The target is a PDZ/DHR/GLGF domain protein from Gammaproteobacteria.

Target sequence: MKTIIAALILCFACTGYAGEKGSIGFSGDVAVDGFFNPEIASFKVKEVYADSPAEKAGLMAGDEVLAIEDCEIPGCDTDDAQELMERAPGEELRLKVKTKEGEEKDIVIKVGEPK

Starting nanobody, numbered sequentially rather than by an antibody scheme: EVQLVESGGGLVQPGGSLRLSCAASGFTFSNYWMYWVRQAPGKGLEWVATINKDGSSTYYVDSVKGRFTISRDNAKKSLYLQMNSLRAEDTAVYYCARPVLKFDDGVLENSPFDYRGQGTLVTVSS

The predicted pose of the binder on its target:
């Protein structure tokens, strides 16, 4: 049985969605629940790339993402999360995060040029 | 540190049975759906079975339905795969996996199998 995540990637390629997706500058691990329509159970920042929009916005490795825009974690569908994070250069991406110290804060990433 | 340690593999004749175990540590086991995946010689990873957090829902690839049973014991932080009526085509290294996707620079990868143990070999041969 194919994973819903694979179907999402294929739909992206099939939709003719050729938007100008910019760079935000971090990597993370995303735990998911469910089988057919996965929801994000947790989203932990693994690496924040040097001189990146994420670094300039104050995102730190080890931060846990609690929301992507209005899509709260846990619960946010992987489809919705992917769409929300596809931002053009110059646009803003808003994250709510919990730091290693337990502080919740809003991070606003100004999306950079692609790559 | 997340650790997943598989055991229970071995050599078995067609029609035989094996029970695989997976010991989990380094995370709150009961908060995660869990997977069994396998890799046959010379092939890619194939999903086998999935179980939700409390074990109330289970899912199987068609080729193992009716023969394999996934289960879990949250108190022991353990995942199991009971394999009955084994066939030569079931020969593979079996891994338990925590379903985690990698995110990199705005893109979610489509494979949750990177968070897996070192595997246990099942050989079904007459």
């Amino acid at each position: 049985m194919k994973t819903i995540i694979a179907a999402l990637i294929l739909c992206f390629a099939c939709t003719g969605y050729a938007g100008e997706k910019g760079s935000i500058g971090f990597s993370g691990d995303v735990a998911v629940d469910g089988f057919f329509n996965p929801e994000i159970a947790s989203f932990k920042v693994k690496e924040v790339y040097a001189d990146s929009p994420a670094e300039k916005a104050g995102l730190m490795a080890g931060d846990e993402v609690l929301a992507i825009e209005d899509c709260e974690i846990p619960g946010c569908d992987t489809d919705d999360a992917q769409e929300l994070m596809e931002r053009a250069p110059g646009e803003e991406l808003r994250l709510k995060v919990k730091t290693k110290e337990g502080e919740e804060k809003d991070i606003v990433i100004k999306v950079g040029e692609p790559k | 540190e997340v650790q997943l340690v598989e055991s229970g593999g071995g050599l078995v004749q067609p029609g035989g049975s094996l029970r695989l175990s997976c010991a989990a540590s380094g995370f709150t086991f009961s908060n995660y759906w869990m997977y069994w995946v396998r890799q046959a010689p010379g092939k890619g990873l194939e999903w086998v079975a999935t179980i939700n957090k409390d074990g109330s829902s289970t899912y199987y690839v068609d080729s193992v339905k009716g023969r394999f049973t996934i289960s879990r014991d949250n108190a022991k932080k353990s995942l199991y795969l009971q394999m009955n009526s084994l066939r030569a085509e079931d020969t593979a290294v079996y891994y338990c996996a925590r379903p985690v996707l990698k995110f990199d620079d705005g893109v979610l990868e489509n494979s949750p199998f990177d968070y897996r143990g070192q595997g246990t070999l099942v050989t079904v041969s007459s």

Every structure and binding effect described here is computed, not measured.

The first candidate makes the change D105Y in the binder's CDR3 loop. Asp105 hydrogen-bonds to target Ser23 and the backbone of Ile24 and Gly25, and pairs its own backbone with that of Phe26. The change is predicted to destabilize the complex, so the starting design remains the parent. Tyr105 only grazes target Phe26, and those hydrogen bonds disappear. A compact carboxylate can accept several closely spaced hydrogen bonds, which a bulky phenol probably cannot reproduce.

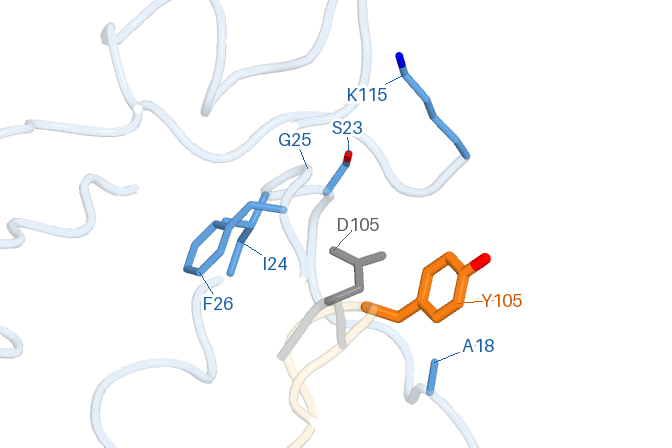
D105Y, with the old side chain gray, the new one orange and target residues blue, including Ser23, Ile24, Gly25 and Phe26. Throughout, dashed lines are the polar contacts of just the one model drawn; the text counts only contacts that most of the models share.

F103I alters a CDR3 residue that lies against target Ile24, Phe26, Ser27, Gly28, Phe43 and Met85, with a backbone hydrogen bond to Gly28. The predicted effect on binding is neutral, and the parent stays. Ile103 keeps that bond and packs against target Gly28, Val30, Phe43 and Met85, suggesting that this largely nonpolar patch does not require an aromatic ring.

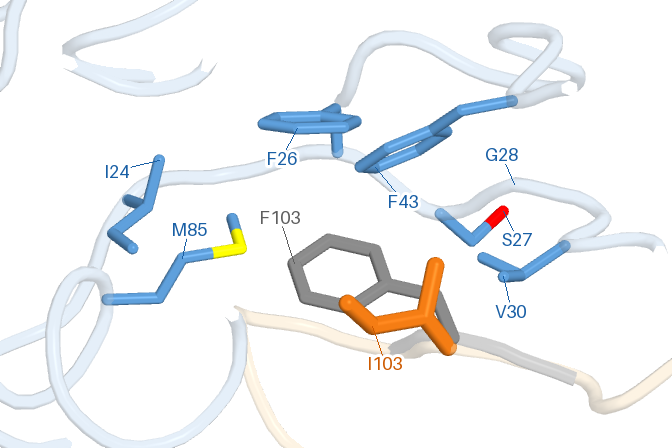
F103I among target Ile24, Phe26, Gly28, Val30, Phe43 and Met85.

P99L+F103H revisits that patch and also replaces CDR3 Pro99, whose backbone hydrogen-bonds to target Val32. Predicted binding goes up, and this candidate becomes the parent. Leu99 keeps the bond and adds packing against Val32, while His103 retains target Phe26, Gly28, Phe43 and Met85. Binder Val107 and Leu108 also gain contacts with target Lys21 and Met85, respectively. The added packing may help, but neither change can be credited alone.

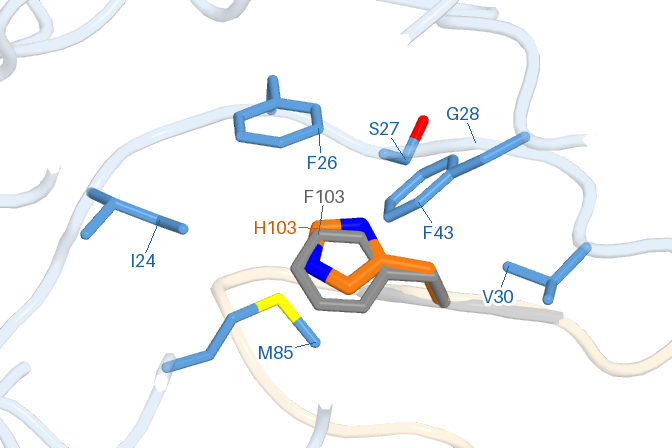
F103H, one of the two changes, among target Phe26, Gly28, Phe43 and Met85.

Y32V shrinks a CDR1 residue that rests on target Ala31 and Ala41. It probably makes no difference to modelled binding and is not kept. Val32 loses both contacts and merely brushes target Asp33, so the tyrosine's packing on these small side chains seems to contribute little.

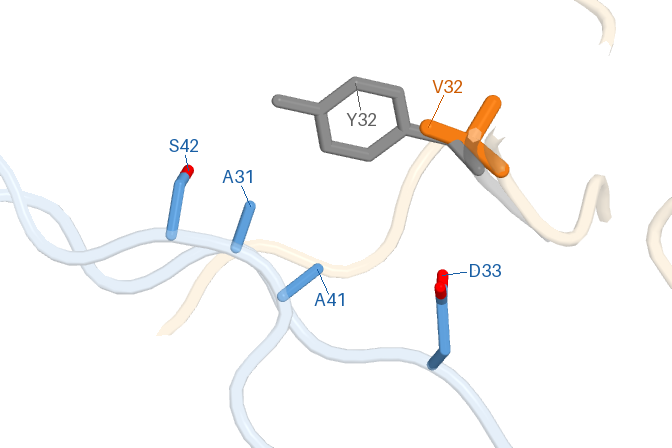
Y32V near target Ala31, Asp33, Ala41 and Ser42.

Next door, N31R replaces binder Asn31, which has only a glancing contact with target Asp33. The predicted stability of the complex is unchanged, and the parent keeps Asn31. Arg31 is just as marginal and forms no salt bridge, probably because this position is poorly placed to reach the carboxylate.

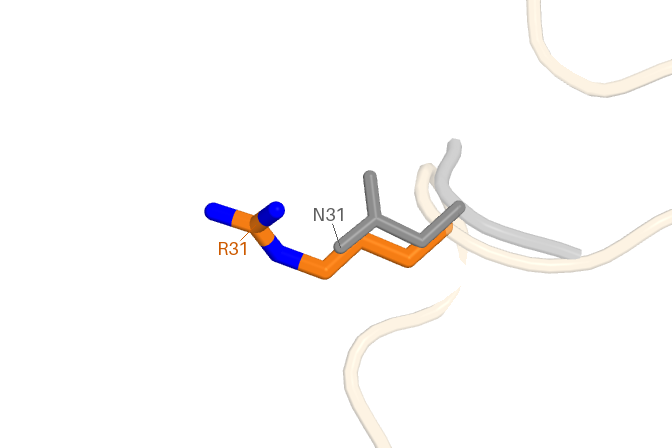
N31R, with no target residue close enough to be drawn.

Y32H puts a smaller, more polar ring where binder Tyr32 meets target Ala31 and Ala41. The computed call on binding is neutral, so Tyr32 stays. His32 only skims target Ala31, Asp33 and Ala41, again suggesting that the tyrosine's packing is dispensable.

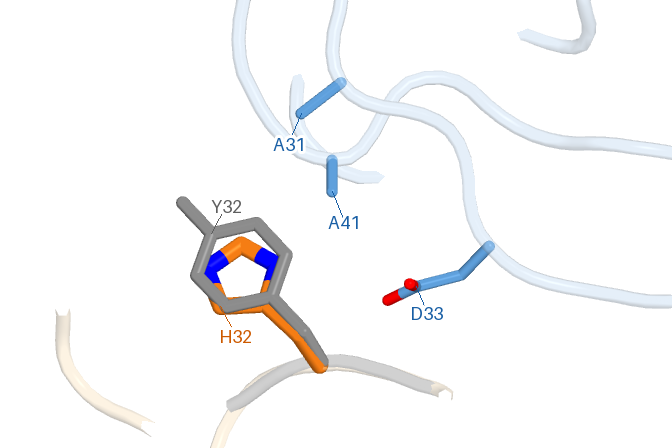
Y32H near target Ala31, Asp33 and Ala41, with the old binder laid onto the new pose.

Y32K trades the same tyrosine, lying against target Ala31 and Ala41, for a flexible, positively charged side chain. Predicted binding goes down, and the parent stands. Lys32 loses the alanine contacts and hardly reaches target Asp33. Since valine loses that packing without penalty, the cost may come from bringing a charge to the interface without pairing it.

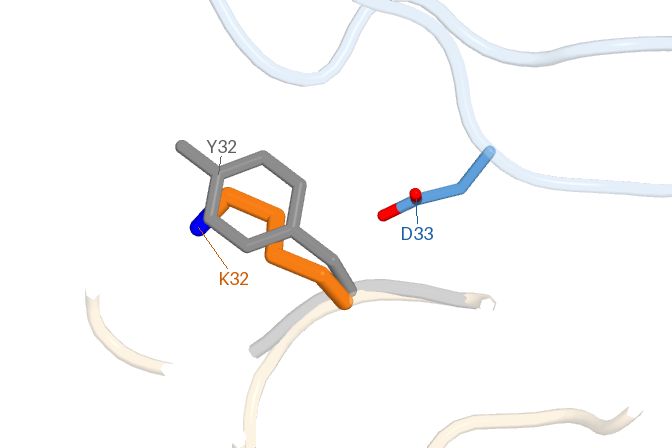
Y32K near target Asp33, with the old binder laid onto the new pose.

Y59E+V107N changes two binder loops. Tyr59 in CDR2 sits against target Phe35 and Phe36, and Val107 in CDR3 touches target Lys21. The pair is expected to impair binding and is dropped. Glu59 has no lasting target contact, whereas Asn107 and the backbone of binder Gly106 hydrogen-bond to Lys21. Binder Tyr115 also loses its hydrogen bond to target Asp29. A carboxylate is a poor partner for two phenyl rings, making Y59E a plausible cause, although the changes are not tested separately.

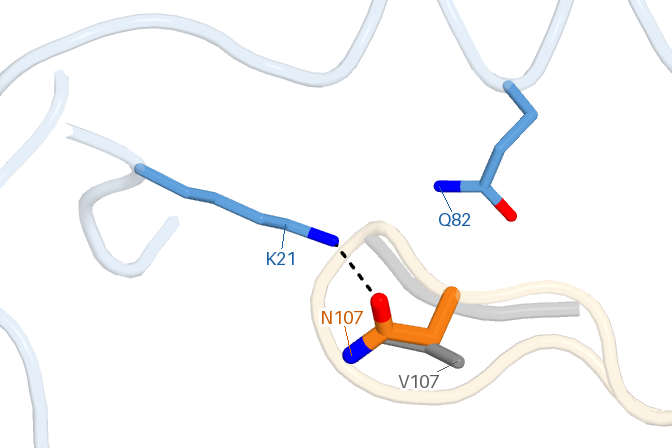
V107N, one of the two changes, near target Lys21 and Gln82.

L99Y+L101I replaces two CDR3 leucines that both touch target Val32, with backbone hydrogen bonds from Leu99 to Val32 and from Leu101 to target Val30. The modelled complex is about as stable as before, so the parent is retained. Both bonds and both Val32 contacts survive. Ile101 adds packing against Val30, but binder Leu108 loses its own, and binder Val100 leaves target Asp29. These gains and losses may cancel.

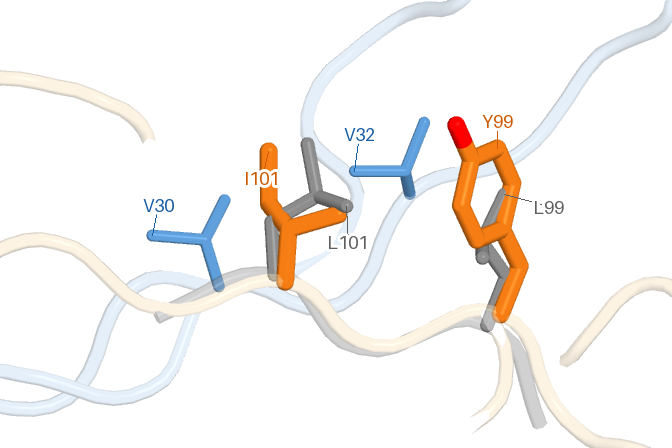
L99Y+L101I beside target Val30 and Val32.

Y32R returns to the binder tyrosine that contacts target Ala31 and Ala41. The predicted effect on binding is favorable, and this candidate becomes the parent. Arg32 still packs against Ala31, and adds a hydrogen bond to the backbone of target Val32 and a salt bridge to Asp33. The lysine result suggests that charge alone is insufficient. Arginine's longer reach and broad guanidinium group probably let it engage both partners at once.

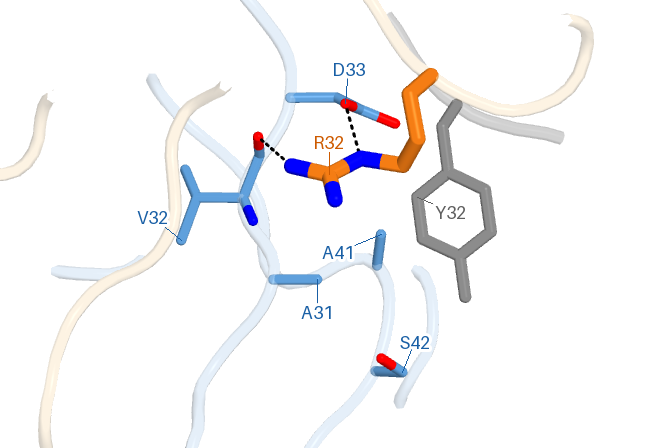
Y32R beside target Ala31, Val32, Asp33 and Ala41.

P112L replaces a CDR3 proline that has no persistent contact with the target. Computed binding goes up, and the change joins the parent. Leu112 has no such contact either. Elsewhere, binder Leu101 gains packing against target Val30, while binder Leu108 shifts its packing from Val30 to target Gln82. Removing proline may let the loop settle differently, but the contacts do not clearly explain the gain.

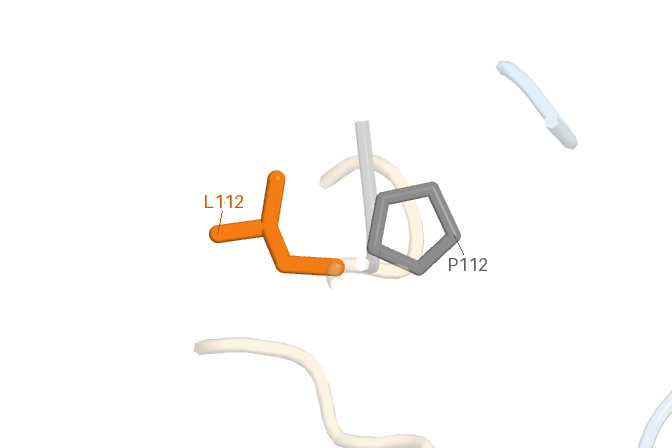
P112L, with no target residue near enough to show.

N31K offers another positive side chain where binder Asn31 grazes target Asp33. It probably makes no difference to predicted binding, and Asn31 stays. Like arginine here, Lys31 scarcely meets Asp33, consistent with a position at the fringe of the interface.

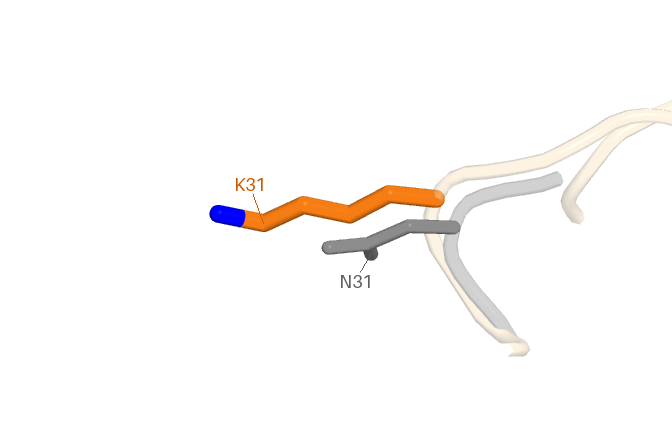
N31K, with no target residue within drawing distance.

R32V removes the binder arginine, which in this parent packs against target Asp33 and Ala41, hydrogen-bonds to the Val32 backbone and forms the Asp33 salt bridge. The change is predicted to destabilize the complex greatly, so Arg32 stays. The new valine makes no steady target contact. Valine is a neutral replacement for tyrosine in the earlier parent, and the likely difference is that it now displaces a valuable set of polar interactions.

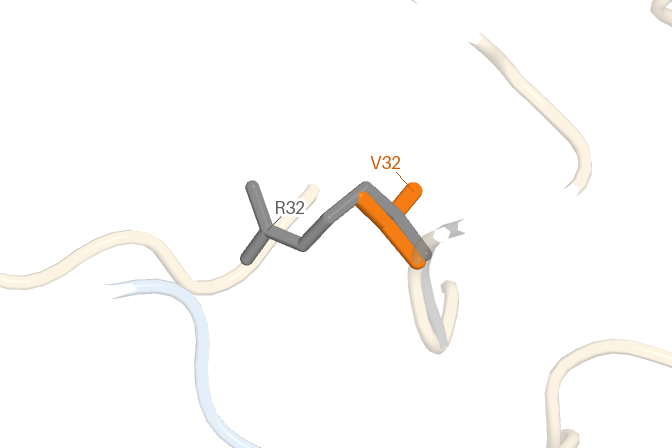
R32V, with the old binder laid onto the new pose and no target residue close enough to be drawn.

L101A trims a CDR3 leucine that lies against target Val30 and Val32 and pairs its backbone with Val30. The computed call on binding is favorable, making this candidate the parent. Ala101 keeps only the backbone bond. Binder Leu108 returns to Val30 and gives up packing against target Gln82 and Met85. Lost packing does not explain an improvement, though a small side chain might let the two backbones fit together more comfortably.

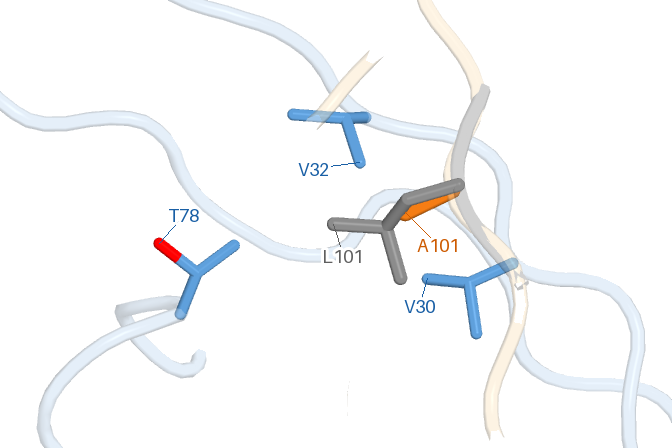
L101A near target Val30, Val32 and Thr78.

L99M alters the binder leucine that packs against target Val32 and hydrogen-bonds to its backbone. Predicted binding stays put, and the parent keeps Leu99. Met99 preserves both interactions, as tyrosine does in the earlier pair, so this position appears to accept several large hydrophobic side chains.

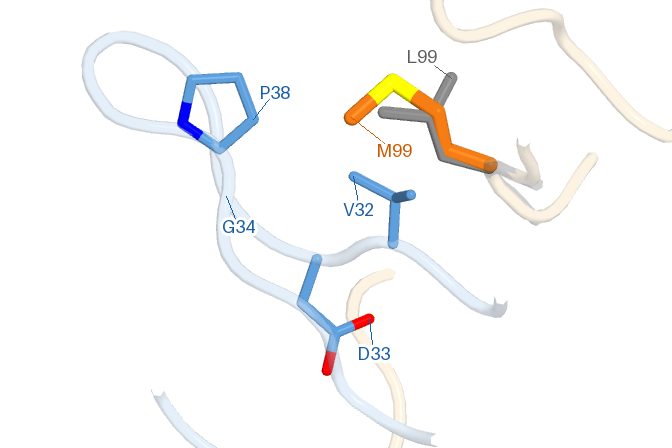
L99M near target Val32, Asp33, Gly34 and Pro38.

The best design overall carries Y32R+P99L+L101A+F103H+P112L. It is predicted to bind far better than the start, and its interface is modelled with confidence.

Final sequence: EVQLVESGGGLVQPGGSLRLSCAASGFTFSNRWMYWVRQAPGKGLEWVATINKDGSSTYYVDSVKGRFTISRDNAKKSLYLQMNSLRAEDTAVYYCARLVAKHDDGVLENSLFDYRGQGTLVTVSS

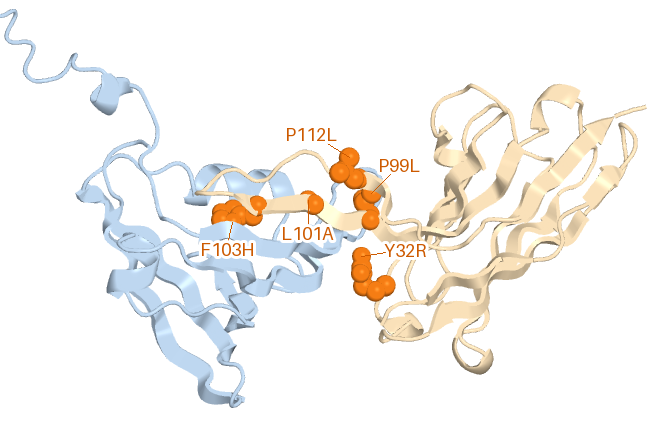
The final complex, with the target pale blue, the binder pale orange and the side chains that differ from the start as orange spheres.

Against this target, the predictions favor a CDR3 that runs alongside the target's strand, with backbone hydrogen bonds from binder positions 99, 101, 103 and 105 to target Val32, Val30, Gly28 and Phe26, respectively. They favor a sizeable hydrophobic side chain at 99, though the gain is never isolated, along with alanine at 101 and aspartate at 105. Position 103 accommodates phenylalanine, isoleucine or histidine against target Phe43 and Met85. Binder Leu108 adds packing against target Val30 and Thr78, and leucine is preferred to proline at binder position 112 for reasons that remain unclear.

Outside CDR3, the predictions favor arginine at binder position 32, engaging target Asp33 and the Val32 backbone. The best design also retains its aromatic Trp33, Trp47 and Tyr59 around target Phe35. The changes to avoid in the binder are tyrosine at 105, lysine or valine instead of arginine at 32, and the pair Y59E+V107N. Positive charge appears useful where it actually reaches a partner, and adding it at binder position 31 brings no predicted gain.